The target was a reductase from Lentilactobacillus, or possibly one domain of it. Its binding site spanned helices, loops and a little strand, mixing nonpolar side chains with polar ones.

Target sequence: MLYQYRKDYEKITMGLFSLVSELQNMDLVAQEMSWYAAKDDRLIYLWRDPSNNWSGLVGIELQGNQLLVHQLVLTPQSVSQGNYNRIFDDLQDLYPKYQIVVGFENRAAWEKWENAINHA

Starting nanobody (VHH): EVQLVESGGGLVKPGGSLRLSCAASGFTGSFNIMAWFRQAPGKEREFVSAIAVLGFAFYVDSVKGRFTISRDNAKNSLYLQMNSLRAEDTAVYYCAANTKGLSSNGEFDYWGQGTLVTVSS

Predicted starting complex, target first:
Amino acid sequence: MLYQYRKDYEKITMGLFSLVSELQNMDLVAQEMSWYAAKDDRLIYLWRDPSNNWSGLVGIELQGNQLLVHQLVLTPQSVSQGNYNRIFDDLQDLYPKYQIVVGFENRAAWEKWENAINHA
Amino acid sequence: EVQLVESGGGLVKPGGSLRLSCAASGFTGSFNIMAWFRQAPGKEREFVSAIAVLGFAFYVDSVKGRFTISRDNAKNSLYLQMNSLRAEDTAVYYCAANTKGLSSNGEFDYWGQGTLVTVSS
């Protein structure tokens, strides 16, 4: 399930951002979080897996009819196509009128998910 | 050529402690994520713990509160303090590292050859 970022989630959110190779110091993590806070159409979600563990982070930007996925991070113990599929399902349920768009680093996971929902 | 070498494995009784080390050579930069995996006989290799360059640590539920991961970024060294060891912790422990973010499959770029930990009466 997706939970919109709140200040009381700050510590776990910084830990999840630290898994992104481009965010290798605390100033860069802080700048990333500030970028999301600068506009209402930029949102951080924390993700709980089916066992209720904080297992992921999703950073998005809403533009027109597109939901741009800027960050899609799972904890090392939770990385699986199954969990990527659950996150994409949860995003689509939350934003049913938007088309999900991902960067290159997430394209393989997104294509597997898109193929699965089109053949279900 | 990047090499990861584990050490510190051995035989220990249940309830005991071991400290694993992993030394890197052939690499002068910083790894992004360093991790410990383990493989028990007849089982698939499983995640144990990871630590990001900024010091944030992640653990599989079965080791939380018993194992502590740490790293020395200046030496590119990784450590695992294992306390309150149980028979089910018996496995070959592998050091792993990457220089860029994890792939969608969670695969690491570099692996050590492993160190055996046996927890037995």
């Amino acid at each position: 399930m997706l939970y919109q970022y709140r200040k009381d989630y700050e510590k776990i959110t910084m830990g999840l951002f630290s898994l992104v190779s481009e965010l290798q110091n605390m100033d860069l993590v802080a700048q990333e979080m500030s970028w999301y806070a600068a506009k209402d159409d930029r949102l951080i979600y924390l993700w709980r897996d089916p066992s209720n563990n904080w297992s992921g982070l999703v950073g998005i930007e809403l533009q027109g009819n597109q939901l741009l996925v800027h960050q899609l991070v799972l904890t090392p113990q939770s990385v699986s196509q199954g969990n990527y599929n659950r996150i994409f399902d949860d995003l689509q349920d939350l934003y049913p009128k938007y088309q999900i768009v991902v960067g290159f680093e997430n394209r393989a996971a997104w294509e597997k998910w898109e193929n699965a929902i089109n053949h279900a | 050529e990047v090499q990861l070498v584990e050490s510190g494995g051995g035989l220990v009784k249940p309830g005991g402690s071991l400290r694993l080390s992993c030394a890197a050579s052939g690499f002068t930069g910083s790894f992004n994520i360093m991790a410990w995996f383990r493989q028990a006989p007849g089982k698939e290799r499983e995640f144990v713990s990871a630590i990001a360059v900024l010091g944030f640590a992640f653990y599989v539920d079965s080791v939380k509160g018993r194992f502590t991961i740490s790293r020395d970024n200046a030496k590119n060294s990784l450590y695992l303090q294992m306390n309150s060891l149980r028979a089910e912790d018996t496995a070959v422990y592998y050091c792993a590292a990457n220089t860029k973010g994890l792939s969608s499959n969670g695969e690491f770029d570099y692996w050590g050859q492993g160190t055996l930990v046996t927890v037995s009466s």

All structures and binding outcomes here came from computational prediction, not measurement. Each round altered the best design so far, called the parent. Numbering is sequential along each chain, and residues belong to the binder unless marked as the target's.

## Round 1: Asn32→Met

Asn32, in CDR1, rested against target Ser21. With methionine, computed binding went up, and this variant became the parent. Met32 lay against target Gln24, while Leu102 and Ser104 gained backbone hydrogen bonds to target Leu19 and Tyr84, respectively. The longer side chain may have helped the neighboring loops settle.

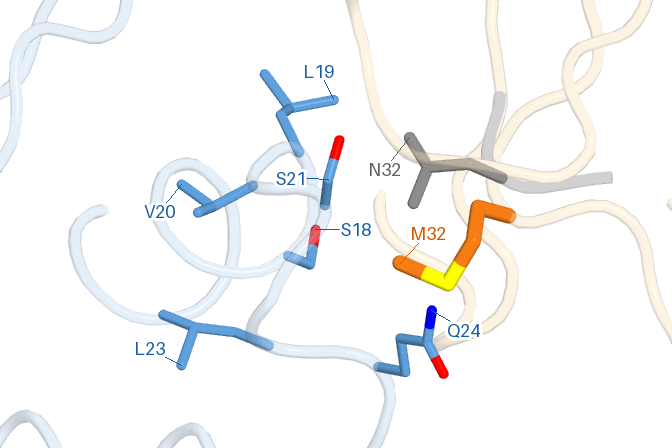
Asn32→Met near target Ser21 and Gln24, with the old side chain gray, the new one orange and target residues blue. These views use one predicted model apiece and draw its polar contacts as dashes; a bond that most other predictions lack is treated as absent in the text.

## Round 2: Ile33→Met/Ser104→Gly

Ile33 (CDR1) grazed target Leu19 and Pro76; Ser104 (CDR3) hydrogen-bonded to target Tyr84 and Glu105. Predicted affinity fell sharply. Met33 contacted target Leu19, but the bonds to target Glu105 and Ser21 disappeared. Glycine may have loosened CDR3, though neither replacement was tested alone.

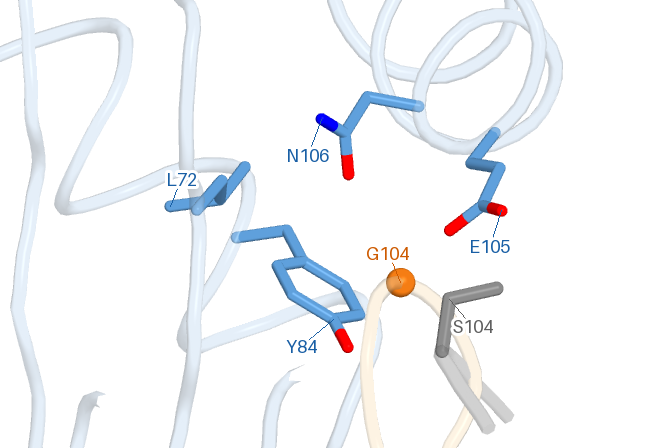
Ser104→Gly beside target Tyr84 and Glu105.

## Round 3: Gly101→Leu/Asn105→Asp

In CDR3, the Gly101 backbone hydrogen-bonded to target Ser21, and Asn105 brushed target Val79. The variant greatly underperformed in silico. Leu101 met target Val73, Asp105 stayed peripheral, and bonds to target Leu19, Gln77 and Tyr84 gave way to new ones with target Gln81. Accommodating leucine probably rearranged the loop.

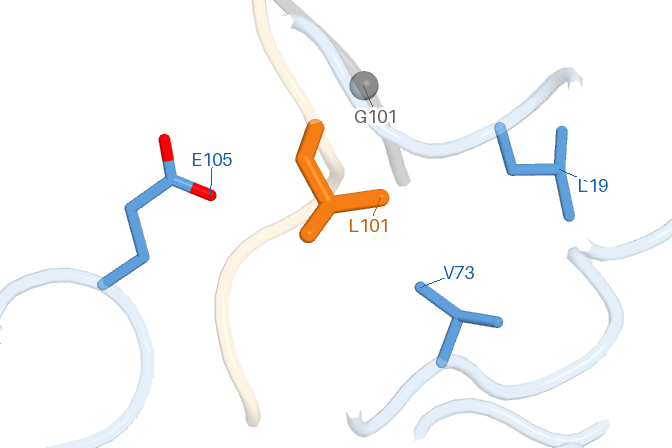
Gly101→Leu near target Leu19 and Val73, with the parent laid onto the new pose.

## Round 4: Met32→Glu/Leu54→Thr

Met32 touched target Gln24, while Leu54 (CDR2) covered target Ser18, Asn25 and Met26. The predicted effect was strongly negative. Glu32 hydrogen-bonded to target Gln24 and Thr54 to target Ser18, but Phe56 lost target Met14 and Ser18. The new bonds may not have repaid the cost of stripping water from polar groups.

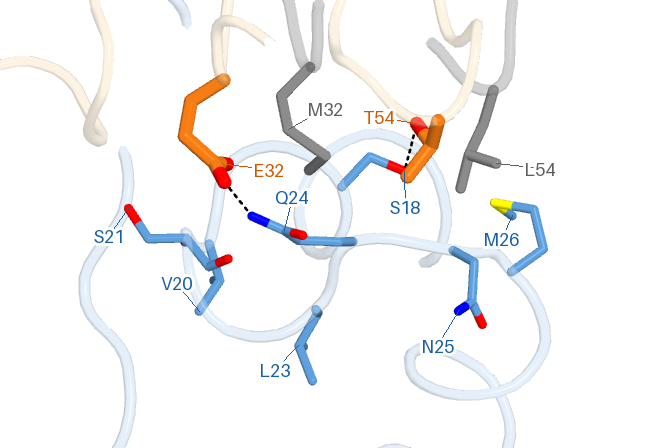
Met32→Glu/Leu54→Thr around target Ser18, Gln24 and Met26.

## Round 5: Leu54→Asn/Ser104→Gly

Leu54 sat on the patch around target Met26, and Ser104 bonded to target Tyr84 and Glu105. Computed binding went down. The pose shifted, with Asn54 bonding to the backbone of target Lys11 and Gly104 scarcely reaching target Tyr84. Both anchoring points had plausibly weakened.

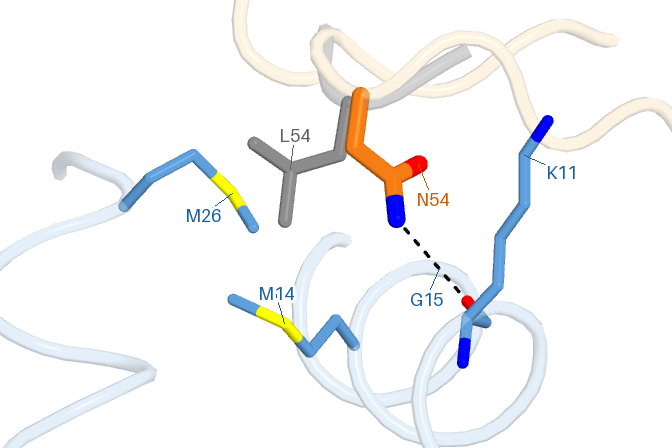
Leu54→Asn near target Lys11 and Met26, with the parent laid onto the new pose.

## Round 6: Ala50→Met/Tyr59→Leu

In CDR2, Ala50 lay against target Pro76, and the Tyr59 backbone bonded to target Gln77. The pair was predicted to be very harmful. No reliable pose emerged, so crowding of the proline by methionine remained a guess.

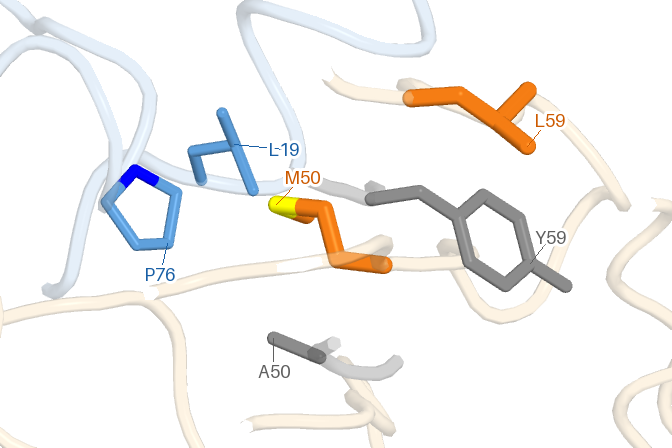
Ala50→Met/Tyr59→Leu with target Leu19 and Pro76.

## Round 7: Ala50→Ile/Lys100→Phe

Ala50 contacted target Pro76, whereas Lys100 (CDR3) only skimmed target Ser21. Predicted affinity fell steeply, and the binder could not be placed with confidence. Bulk at position 50 was again a suspect, although Phe100 could have contributed.

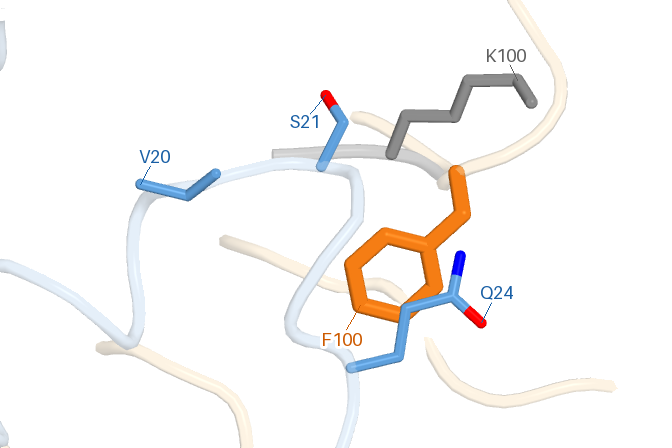
Lys100→Phe near target Ser21 and Gln24, laid onto the parent's pose.

## Round 8: Leu54→Tyr/Gly106→Trp

Leu54 touched target Ser18, Asn25 and Met26; Gly106 (CDR3) just reached target Val79. Computed binding went far down, leaving no trustworthy pose to interpret. Tryptophan may have been too large for a loop position previously held by glycine.

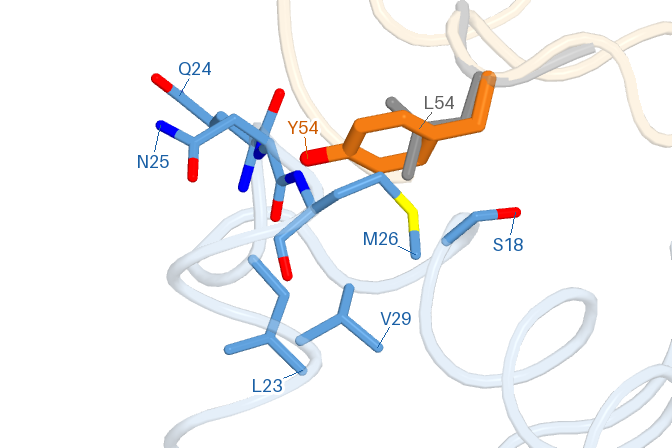
Leu54→Tyr near target Asn25 and Met26, laid onto the parent's pose.

## Round 9: Leu54→Phe/Ser104→Lys

Leu54 occupied the patch by target Met26, and Ser104 bonded to target Tyr84 and Glu105. This variant outperformed the parent in silico and succeeded it. Phe54 added target Gln24 to leucine's contacts. Lys104 kept the backbone bond to target Tyr84, lay along target Glu105, and bonded to target Asn106 and the backbone of target Leu72. A broader ring and a longer hydrogen-bond donor could each have helped, but their effects were not separated.

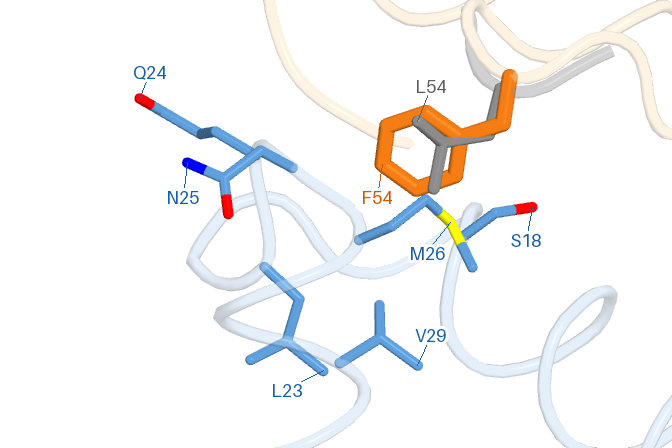
Leu54→Phe against target Ser18, Gln24, Asn25 and Met26.

## Round 10: Met32→Asn/Lys100→Leu

Met32 leaned on target Gln24, and Lys100 grazed target Ser21. The predicted effect was negative. Both new residues made only glancing contacts, consistent with undoing the benefit of round 1.

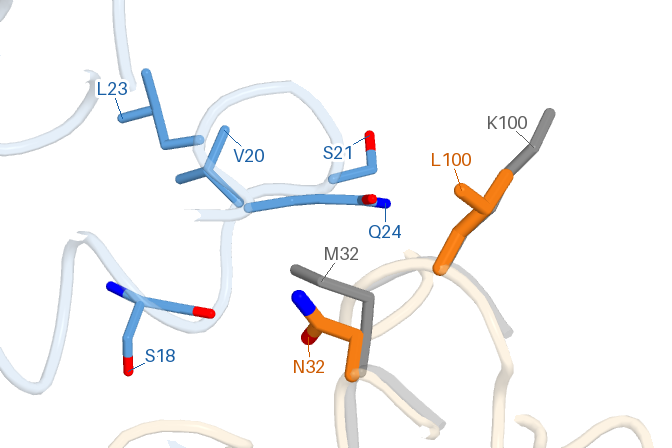
Met32→Asn/Lys100→Leu near target Ser18, Ser21 and Gln24.

## Round 11: Gly101→Tyr

Gly101 bonded through its backbone to target Ser21. Tyrosine was predicted to be highly harmful. It pressed on target Leu19, while Leu102 lost both its packing and its backbone bond there. As in round 3, a large side chain seemed to displace its neighbor.

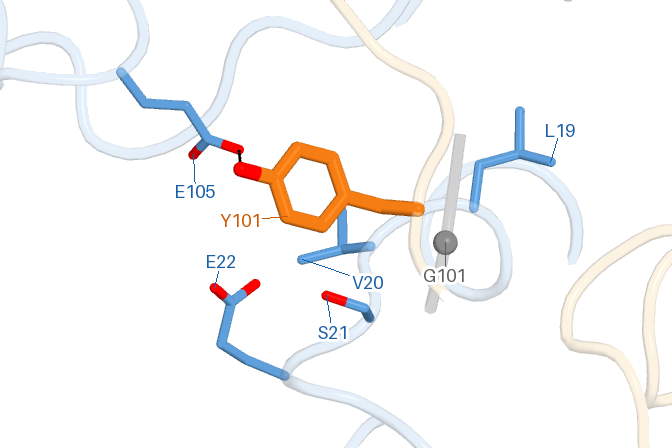
Gly101→Tyr beside target Leu19 and Ser21.

## Round 12: Met32→His

Met32 contacted target Gln24. With histidine, computed binding was essentially unchanged, and the parent was kept. His32 bonded to the backbone of target Ser18 and touched target Ser21 and Gln24. CDR2 gained some contacts and lost others, perhaps an even trade.

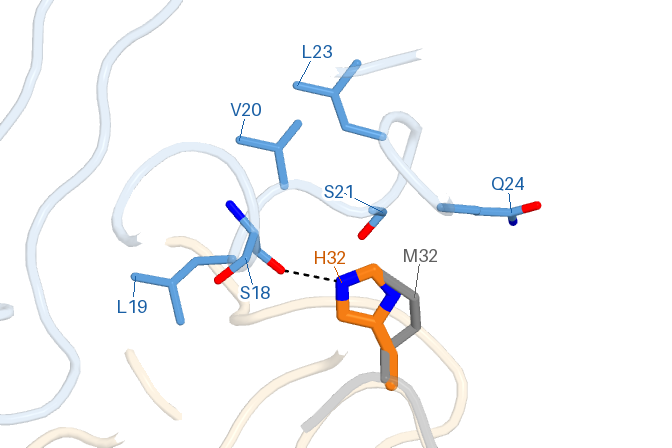
Met32→His near target Ser18, Ser21 and Gln24.

## Round 13: Met32→Tyr/Leu102→Val

Met32 touched target Gln24; Leu102 (CDR3) lay against target Leu19 and Pro76, sharing a backbone bond with the former. Predicted affinity fell markedly. Val102 kept those contacts and Tyr32 added target Ser21, but the backbone bonds of Gly101 and Tyr59 vanished. Either the larger ring or the shorter, branched valine might have disturbed the fit.

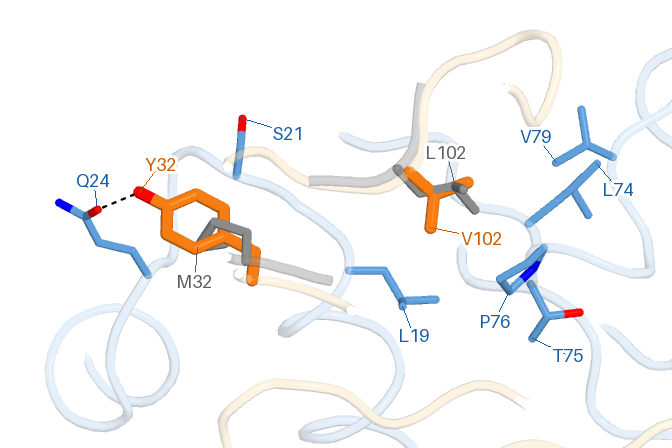
Met32→Tyr/Leu102→Val with target Leu19, Ser21, Gln24 and Pro76.

## Round 14: Ala50→His

Ala50 presented its methyl group to target Pro76. The histidine variant underperformed badly in silico and had no dependable pose. This single replacement supported the inference from rounds 6 and 7 that the position had little spare room.

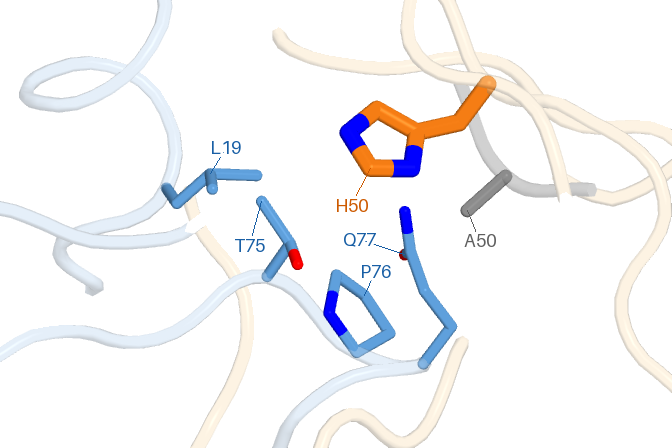
Ala50→His near target Thr75, Pro76 and Gln77.

## Round 15: Phe54→Tyr

Phe54 covered target Ser18 and Gln24 through Met26. The added hydroxyl was predicted to be harmless but offered no advantage, so phenylalanine stayed. Tyr54 retained most of the packing and bonded to the backbone of target Gln24. Either ring apparently fitted, pointing toward Trp106 as the trouble in round 8, albeit in a different parent.

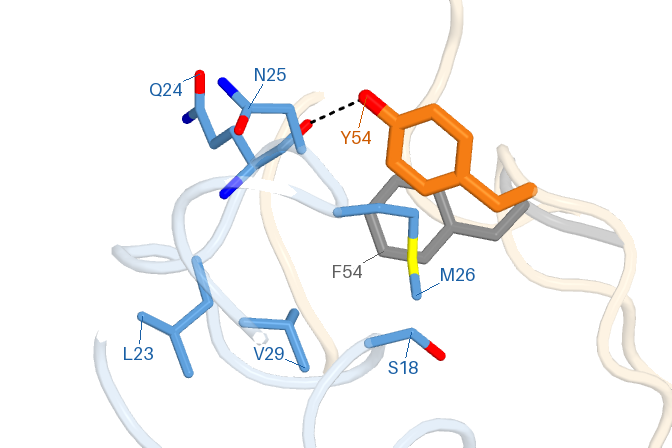
Phe54→Tyr against target Gln24, Asn25 and Met26.

## Round 16: Met32→His/Ala57→Thr

Met32 rested on target Gln24, while Ala57 (CDR2) had no lasting target contact. Predicted affinity rose, and both replacements were carried forward. His32 bonded to the backbones of target Ser18 and Val20; Ala52 and Val53 met target Ser18, and Phe54 reached target Val29. Thr57 made no steady contact. Since histidine alone had been neutral, threonine may have acted indirectly by shaping CDR2.

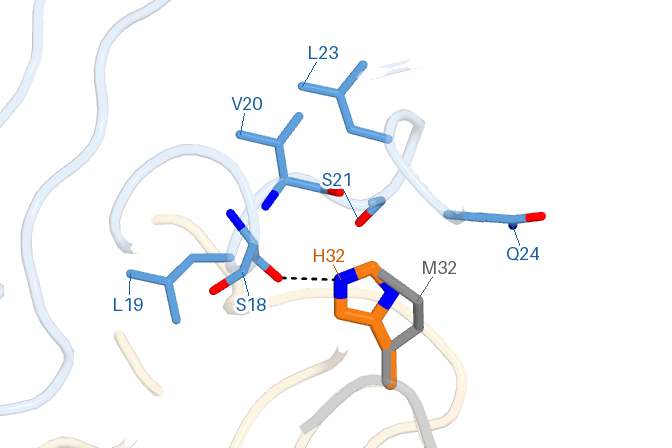
Met32→His beside target Ser18, Val20 and Ser21.

## Round 17: Asn105→Ile

Asn105 lightly touched target Val79. Computed binding went down with isoleucine, so the parent stood. Ile105 remained just as peripheral, and Asp61 gained a hydrogen bond to target Asn53. These contacts did not explain the decline.

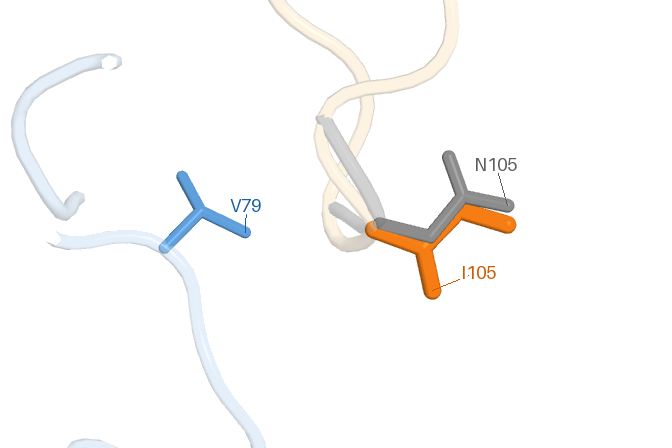
Asn105→Ile near target Val79.

## The resulting design

The best design came from round 16. It carried Asn32→His/Leu54→Phe/Ala57→Thr/Ser104→Lys and far outperformed the starting nanobody in silico, with a confidently modelled interface.

Final sequence: EVQLVESGGGLVKPGGSLRLSCAASGFTGSFHIMAWFRQAPGKEREFVSAIAVFGFTFYVDSVKGRFTISRDNAKNSLYLQMNSLRAEDTAVYYCAANTKGLSKNGEFDYWGQGTLVTVSS

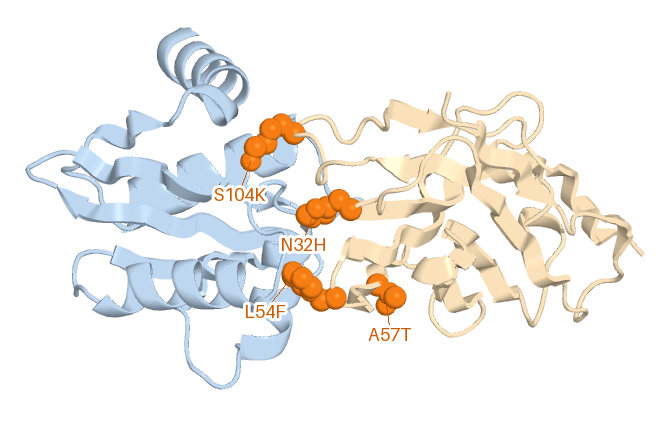
The whole final complex, with the target pale blue, the binder pale orange and the changed side chains as orange spheres.

The predictions favored a nonpolar core, with Phe47, Phe58 and Leu102 around target Pro76 and the latter two also on target Leu19. Beside it, they favored an aromatic ring at position 54 over target Gln24 through Met26, with Phe56 against target Met14, Gly15 and Ser18. The preferred polar anchors both reached target backbone: His32, in combination with Thr57, and the long Lys104, introduced with Phe54.

The predictions also favored keeping Ala50 small and position 101 as glycine, and preserving the CDR3 backbone bonds to target Leu19, Ser21 and Tyr84. They disfavored isoleucine at 105 and, on the weaker evidence of paired replacements, small polar residues at 54, glycine at 104 and tryptophan at 106.